# Shaping a minibinder against a PaaI family thioesterase

The binder covered a patch of a halobacterial PaaI family thioesterase where an exposed β-strand runs beside a helix. The strand offered backbone groups for pairing and several charged side chains, while the adjoining surface was more hydrophobic.

Target sequence: MEEYFETMPFLNRIGIEEATVKDGVAEFRVPYEEGITNHTVVHGGVMATLVDATVAGAIHSDAEATLDEMEPLTINMDVNYHAPVTEGEIVARAELVQRGGTIAVGEAEIHNEGELAVSGRATYFQKWE

Starting binder, 63 residues: SNEPTTDDMELESKGGIIDVDAVMKPDREITFRFRPPPGVKDGAEDVLRAYHIMRARLRALAQ

The two are predicted to dock like this:
Amino acid sequence: MEEYFETMPFLNRIGIEEATVKDGVAEFRVPYEEGITNHTVVHGGVMATLVDATVAGAIHSDAEATLDEMEPLTINMDVNYHAPVTEGEIVARAELVQRGGTIAVGEAEIHNEGELAVSGRATYFQKWE
Amino acid sequence: SNEPTTDDMELESKGGIIDVDAVMKPDREITFRFRPPPGVKDGAEDVLRAYHIMRARLRALAQ
């Protein structure tokens, strides 16, 4: 039981070193480190989390959003793994593709040292509370 | 003036306080740099929280 907790520290934090946001765009920079890998390859779950998180960042950076009263909920995510990441910086960049009153859609790409490693698309339900 | 505006903030996290430098450019691009203490790593929730804090500060200044 406790081994599960100790062997999965990457589920707690990814280690985003730098984040840039502007008008429906977000970019997160994550260093490669063994805390987010399975053997030498960055876990696919970490990459999926980056797609989800970066798209959320793009949605929140929309200047017209009333985000103080909303918490977006991921209702669908499509992730495509193009290449493994075994070293070097991971850069996830997402942009808002479509925003309605209830649904927002964003697309993301994750590059590793300039090469495309992951692409994704996420759909969010925008909760009005 | 076309100079960036800088701001610092601290985020309370589960393992400690994360220092964050925020730089806002004239075109409203915001860059956050996270400096967590040893053994603490930031994640997507910390980025969103930093952004919400900065958005609140920007709205206050606009009034």

All structures and outcomes here were computed rather than measured, so every effect on binding is a prediction.

In the starting model, Ile30, Phe32 and Phe34 on the binder's third strand made backbone hydrogen bonds with target Val21, Ala19 and Glu17. The following loop lay against target Gly15 and Ile16, and the binder's helix reached across to target His60 and Leu67. Each round mutated the best binder so far, called the parent, and was judged against it.

## Round 1: Asp42 to Val

Mutating Asp42 to Val, in the loop between the binder's third strand and its helix, greatly improved the modelled interface. The aspartate had rested against target Ile16 and hydrogen-bonded to its backbone, with a main-chain bond to target Gly15. Valine kept the packing and bonded through its own main chain to both residues.

A compact nonpolar group probably suited the isoleucine better than a carboxylate, which is costly to strip of water. Some contacts disappeared elsewhere, including the salt bridge from binder Arg33 to target Glu18, yet the variant became the parent.

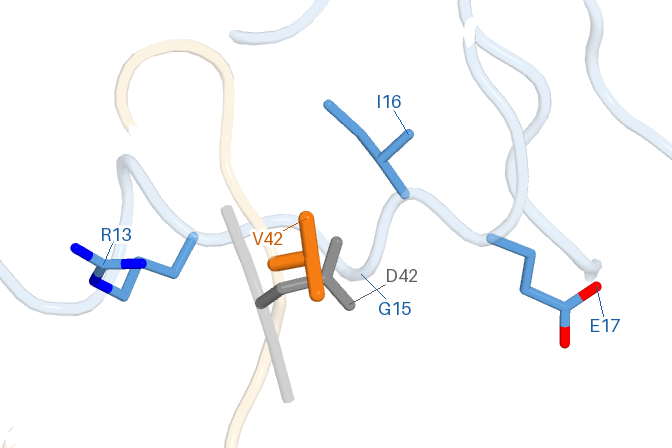
Asp42 to Val, with the old side chain in gray, the new one in orange, and target Arg13, Gly15, Ile16 and Glu17 in blue. Here and below, any dashes link polar atoms that lie close in one sampled model; a bond that most other predictions lack is treated as absent in the text.

## Round 2: Gly43 to Thr and Leu48 to Ile

Together, Gly43 to Thr in the loop and Leu48 to Ile in the helix were expected to help. Threonine only grazed target Ile16, and isoleucine lay against target Gly57 and His60 as leucine had. Elsewhere, binder Phe34 gained contact with target Glu18, and binder Tyr51 reached target Lys22 and the backbone of Asp23. Binder Val42 lost its bond to target Gly15, and binder Asp46 its salt bridge to target Arg13.

The β-branched replacements may have shifted how the binder sat, but neither could be credited alone. Both were carried forward.

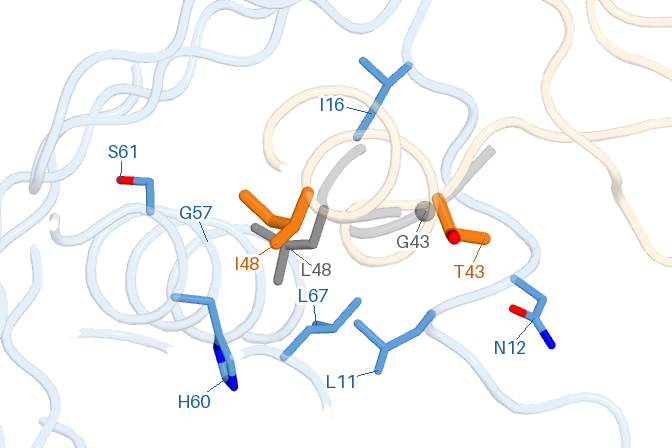
Gly43 to Thr and Leu48 to Ile, with target residues including Asn12, Ile16, Gly57 and His60.

## Round 3: Phe34 to His

With Phe34 mutated to His in the binder's third strand, the modelled interface deteriorated sharply. Phenylalanine had paired with the backbone of target Glu17 and leaned on Glu18, whereas the variant could not be placed reliably on the target. Histidine has the same backbone groups, so its smaller, more polar ring was the likely problem, perhaps giving this end of the strand less support. Phe34 stayed.

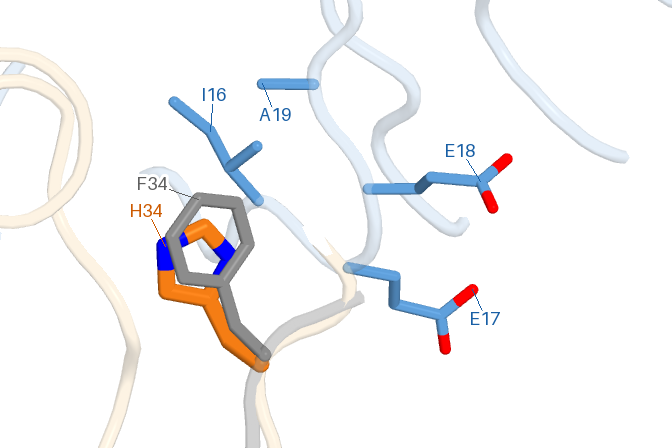
Phe34 to His beside target Ile16, Glu17, Glu18 and Ala19.

## Round 4: Ile30 to Gly and Val42 to Trp

The combination of Ile30 to Gly and Val42 to Trp was expected to hurt badly. In the parent, these positions made backbone bonds to target Val21 and Ile16, respectively; the variant had no dependable binding arrangement. Glycine may have loosened the strand, and tryptophan may have crowded the loop. Their effects could not be separated, and both were dropped.

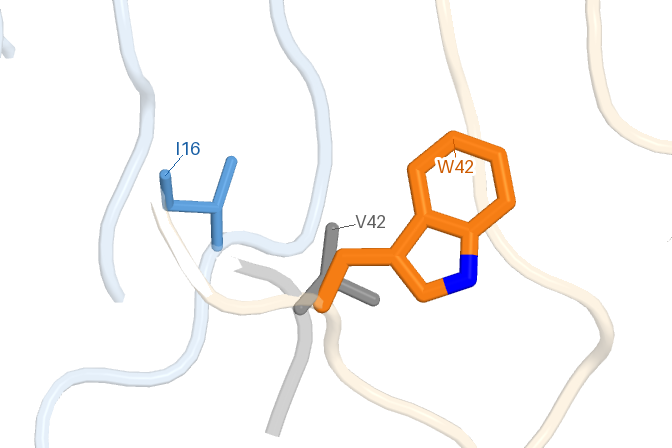
Val42 to Trp next to target Ile16.

## Round 5: Val42 to Tyr

Changing only Val42 to Tyr made the modelled interface much worse. Valine had fitted against target Ile16 while bonding to its backbone, but with tyrosine the binder's position became uncertain. A large ring plausibly kept the backbones apart, which would also fit the result for the tryptophan-containing variant. Valine was retained.

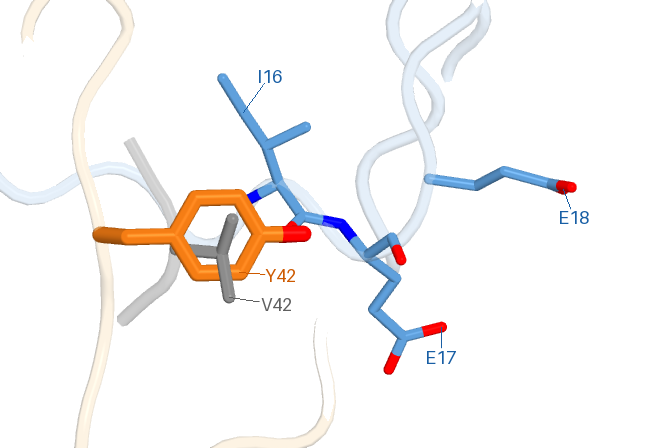
Val42 to Tyr with target Ile16, Glu17 and Glu18.

## Round 6: Thr31 to Arg

Thr31 to Arg, on the binder's pairing strand, left the modelled interface about as good as before. Threonine had hydrogen-bonded to target Thr20, while arginine merely brushed target Ala19 and Thr20. That bond apparently contributed little, as often happens where water can take its place. The parent was kept.

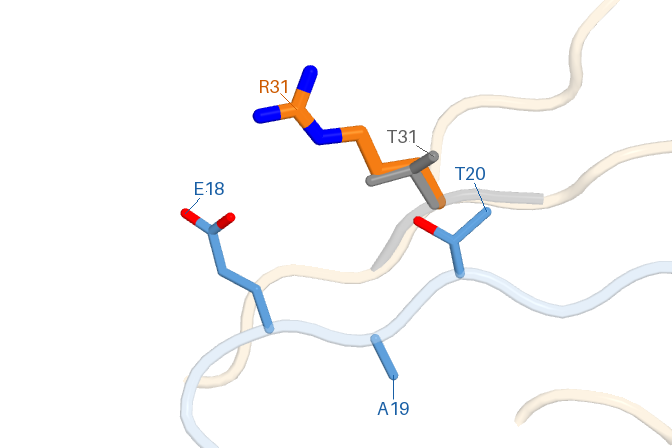
Thr31 to Arg alongside target Glu18, Ala19 and Thr20.

## Round 7: Arg55 to Ser

In the binder's helix, Arg55 to Ser was expected neither to help nor to hurt. Arginine had rested on Ala63 in a target loop, and the much shorter serine made no persistent contact. This suggested that the packing was dispensable, but the mutation offered no gain and was not adopted.

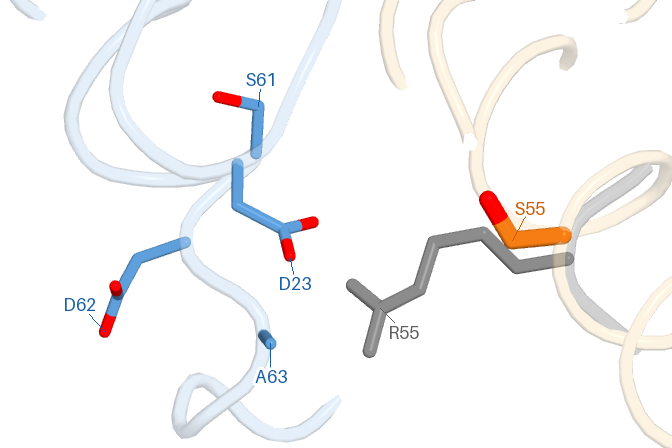
Arg55 to Ser with target Asp23, Ser61, Asp62 and Ala63.

## Round 8: Arg55 to Asn

Mutating Arg55 to Asn made no appreciable difference to predicted binding. Asparagine, too, gave up the contact with target Ala63 and found no lasting replacement. Taken with serine, it implied that this parent needed neither length nor positive charge here. Arg55 remained.

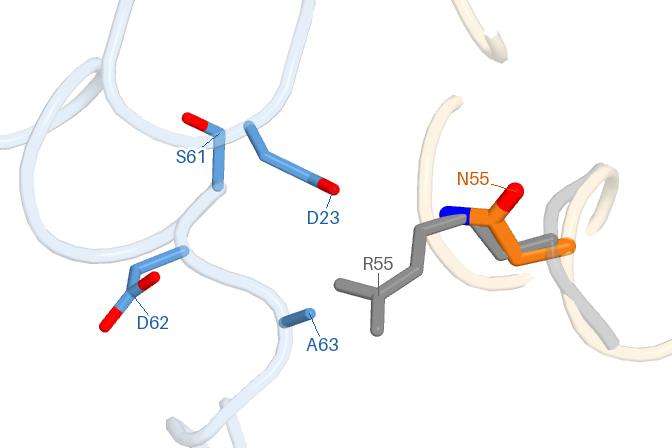
Arg55 to Asn with target Asp23, Ser61, Asp62 and Ala63.

## Round 9: Asp27 to Leu and Lys41 to Tyr

When Asp27 to Leu was combined with Lys41 to Tyr, the modelled interface deteriorated severely. These binder residues sat in loops at either end of the pairing strand. Asp27 had formed a salt bridge with target Lys22, and Lys41 had bridged to target Glu33 while touching target Gly15.

The variant gave no trustworthy placement and was discarded. Losing complementary charges was a plausible cause, though the added bulk could also have mattered, and either mutation might have dominated.

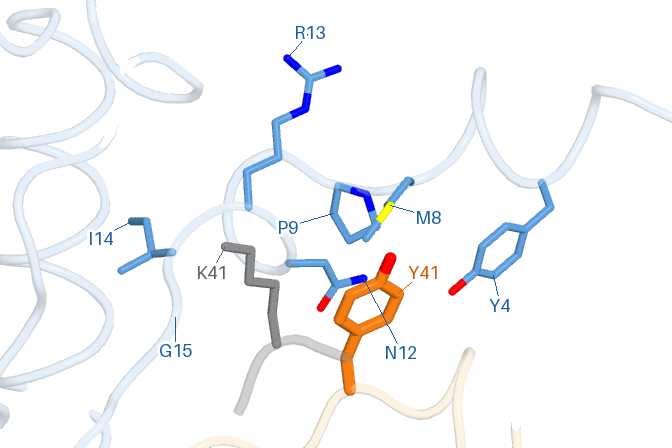
Lys41 to Tyr, with the variant laid onto the parent's pose, near target residues including Asn12, Arg13, Ile14 and Gly15.

## Round 10: Lys14 to Met and Arg49 to Gly

Pairing Lys14 to Met with Arg49 to Gly was expected to hurt. Binder position 14, in a loop, had no consistent contact with the target in either form. In the helix, Arg49 had lain against target Leu67, and glycine lost that contact. Glycine also tends to destabilize helices, making it the likelier cause, although an effect of methionine on the binder's fold could not be excluded. Neither mutation was kept.

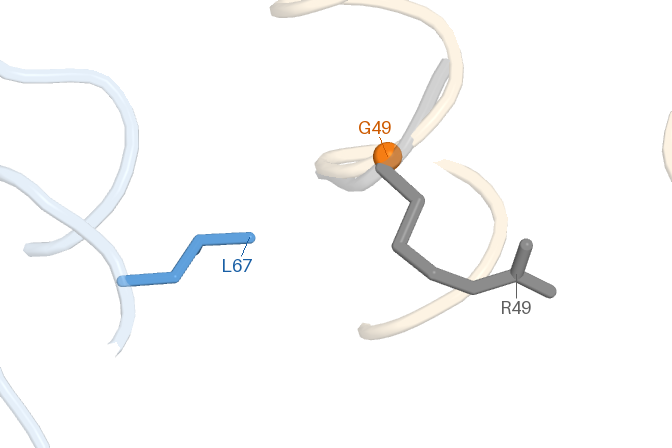
Arg49 to Gly beside target Leu67.

## Round 11: Arg33 to Val

The modelled interface held level after Arg33 to Val. Both side chains, projecting from the binder's pairing strand, packed against target Glu18. Valine favors strands and seemed able to stand in for the nonpolar stem of arginine, whose charge was not engaged in a salt bridge to the target in this parent. Arg33 stayed.

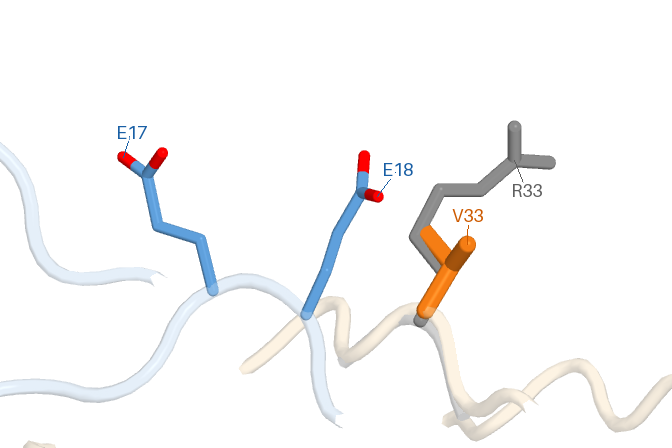
Arg33 to Val with target Glu17 and Glu18.

## Round 12: Phe32 to Leu

Phe32 to Leu, in the middle of the pairing strand, improved the modelled interface. The backbone bond to target Ala19 persisted, and the differences appeared elsewhere. Binder Thr31 gained packing with target Glu18, binder Ile48 reached target Leu67, and binder Arg55 bonded to the backbone of target Ser61. Meanwhile, the contacts that binder Phe34 and Tyr51 had gained in round 2 were lost.

Leucine, smaller but still hydrophobic, may have let the strand and helix settle more comfortably onto the target. This variant became the parent.

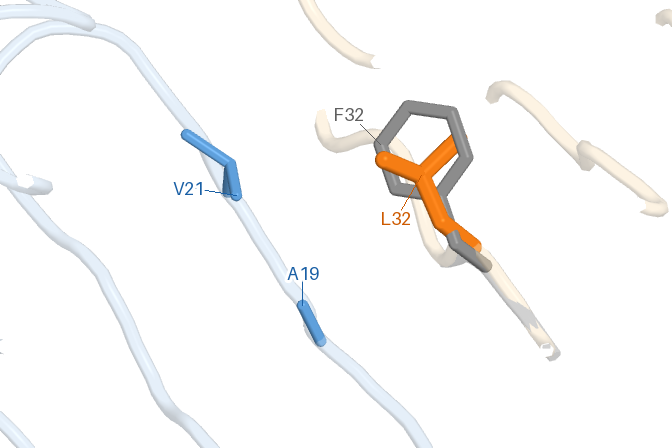
Phe32 to Leu near target Ala19 and Val21.

## Round 13: Glu29 to Trp

Glu29 to Trp, early in the pairing strand, was expected to leave binding essentially unchanged. Glutamate had touched target Thr20 and Lys22, and the indole extended this to target Val21 and Val25. Binder Tyr51 regained its contacts with target Lys22 and Asp23, while binder Asp27 exchanged its salt bridge to target Lys22 for a backbone hydrogen bond. The extra packing may simply have offset poorer charge pairing. The mutation was not carried forward.

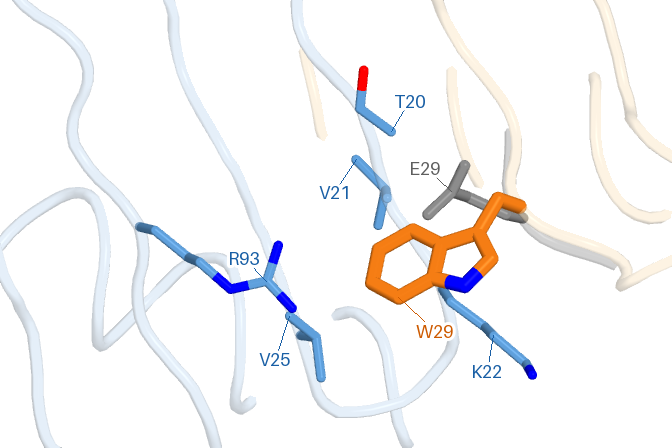
Glu29 to Trp with target Thr20, Val21, Lys22, Val25 and Arg93.

## Round 14: Ile30 to Val

Trimming Ile30 to Val caused the modelled interface to deteriorate. The strand kept its backbone bond to target Val21, but binder Ile48 and Arg49 lost touch with target Leu67, and binder Arg55 lost a bond to the backbone of target Ala63. Since all these losses fell in the helix, isoleucine's extra carbon may have helped position it against the target. Ile30 was retained.

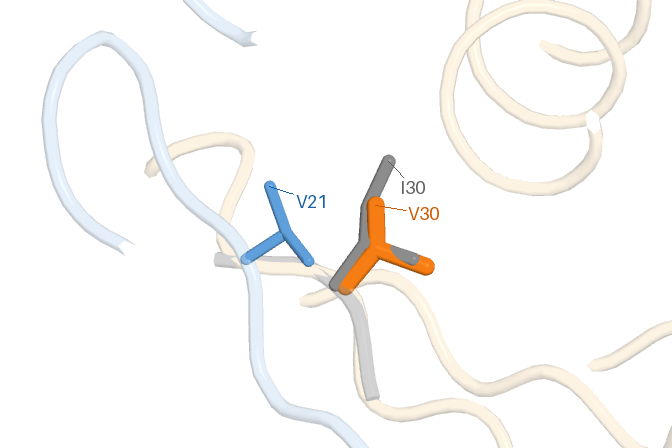
Ile30 to Val next to target Val21.

## Round 15: Arg49 to Pro

Arg49 to Pro, within the binder's helix, was expected to hurt. Proline touched target Leu67 just as arginine had, so the contacts did not explain the result. Proline lacks the amide hydrogen needed for helical bonding, and a disturbed helix would fit both this outcome and the earlier variant with glycine here. The parent stood.

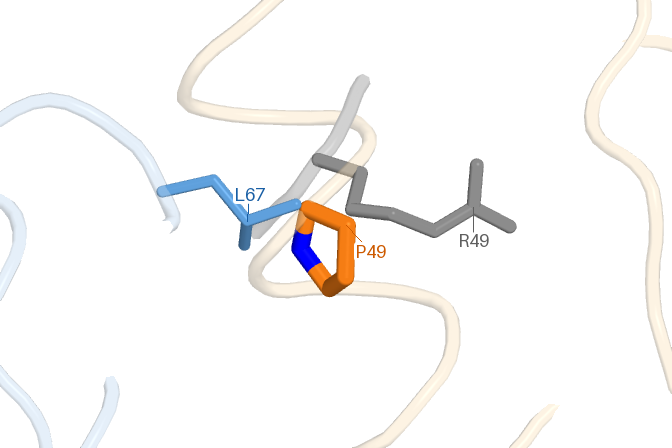
Arg49 to Pro beside target Leu67.

## Round 16: Phe34 to Tyr

The modelled interface deteriorated greatly with Phe34 to Tyr. Phenylalanine had packed against target Glu17 and paired with its backbone, but the variant found no convincing position and was set aside. Tyrosine adds only a hydroxyl, so this result and the one for histidine suggested a site intolerant of polar groups on the ring.

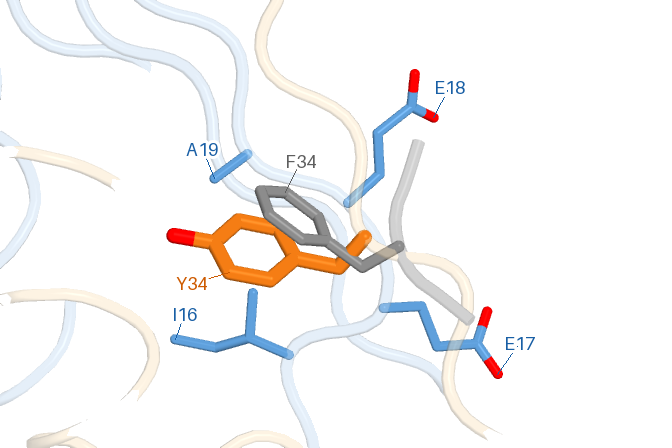
Phe34 to Tyr beside target Ile16, Glu17, Glu18 and Ala19.

## The final design

The best design was the variant from round 12, carrying Phe32 to Leu, Asp42 to Val, Gly43 to Thr and Leu48 to Ile. Its interface was modelled with confidence and was far better than that of the starting binder.

Final sequence: SNEPTTDDMELESKGGIIDVDAVMKPDREITLRFRPPPGVKVTAEDVIRAYHIMRARLRALAQ

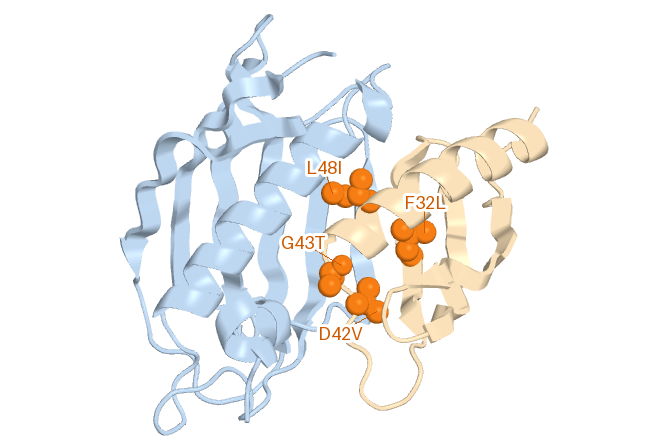
The final complex, with the target in pale blue, the binder in pale orange, and side chains that differ from the start as orange spheres.

## What this target wants from a binder

The predictions favored a strand paired with target Glu17, Ala19 and Val21 and bearing particular hydrophobic side chains: phenylalanine at binder position 34, leucine at 32 and isoleucine at 30. In the following loop, they favored compact, nonpolar Val42 against target Ile16. The binder's helix completed the interface, with Val47 on target Ile16, Ala19 and Phe28, Ile48 on target Gly57, His60 and Leu67, and Tyr51 on target Val21 and Ser61. Binder Ile48 and Thr43 were supported only as a pair.

The charges of binder Asp27 and Lys41 looked worth preserving, although they were only changed together. Binder positions 29, 31, 33 and 55 tolerated the replacements tried, without benefit. The predictions argued against polar rings at 34, aspartate or bulky aromatics at 42, smaller residues at 30, and proline, and probably glycine, at 49.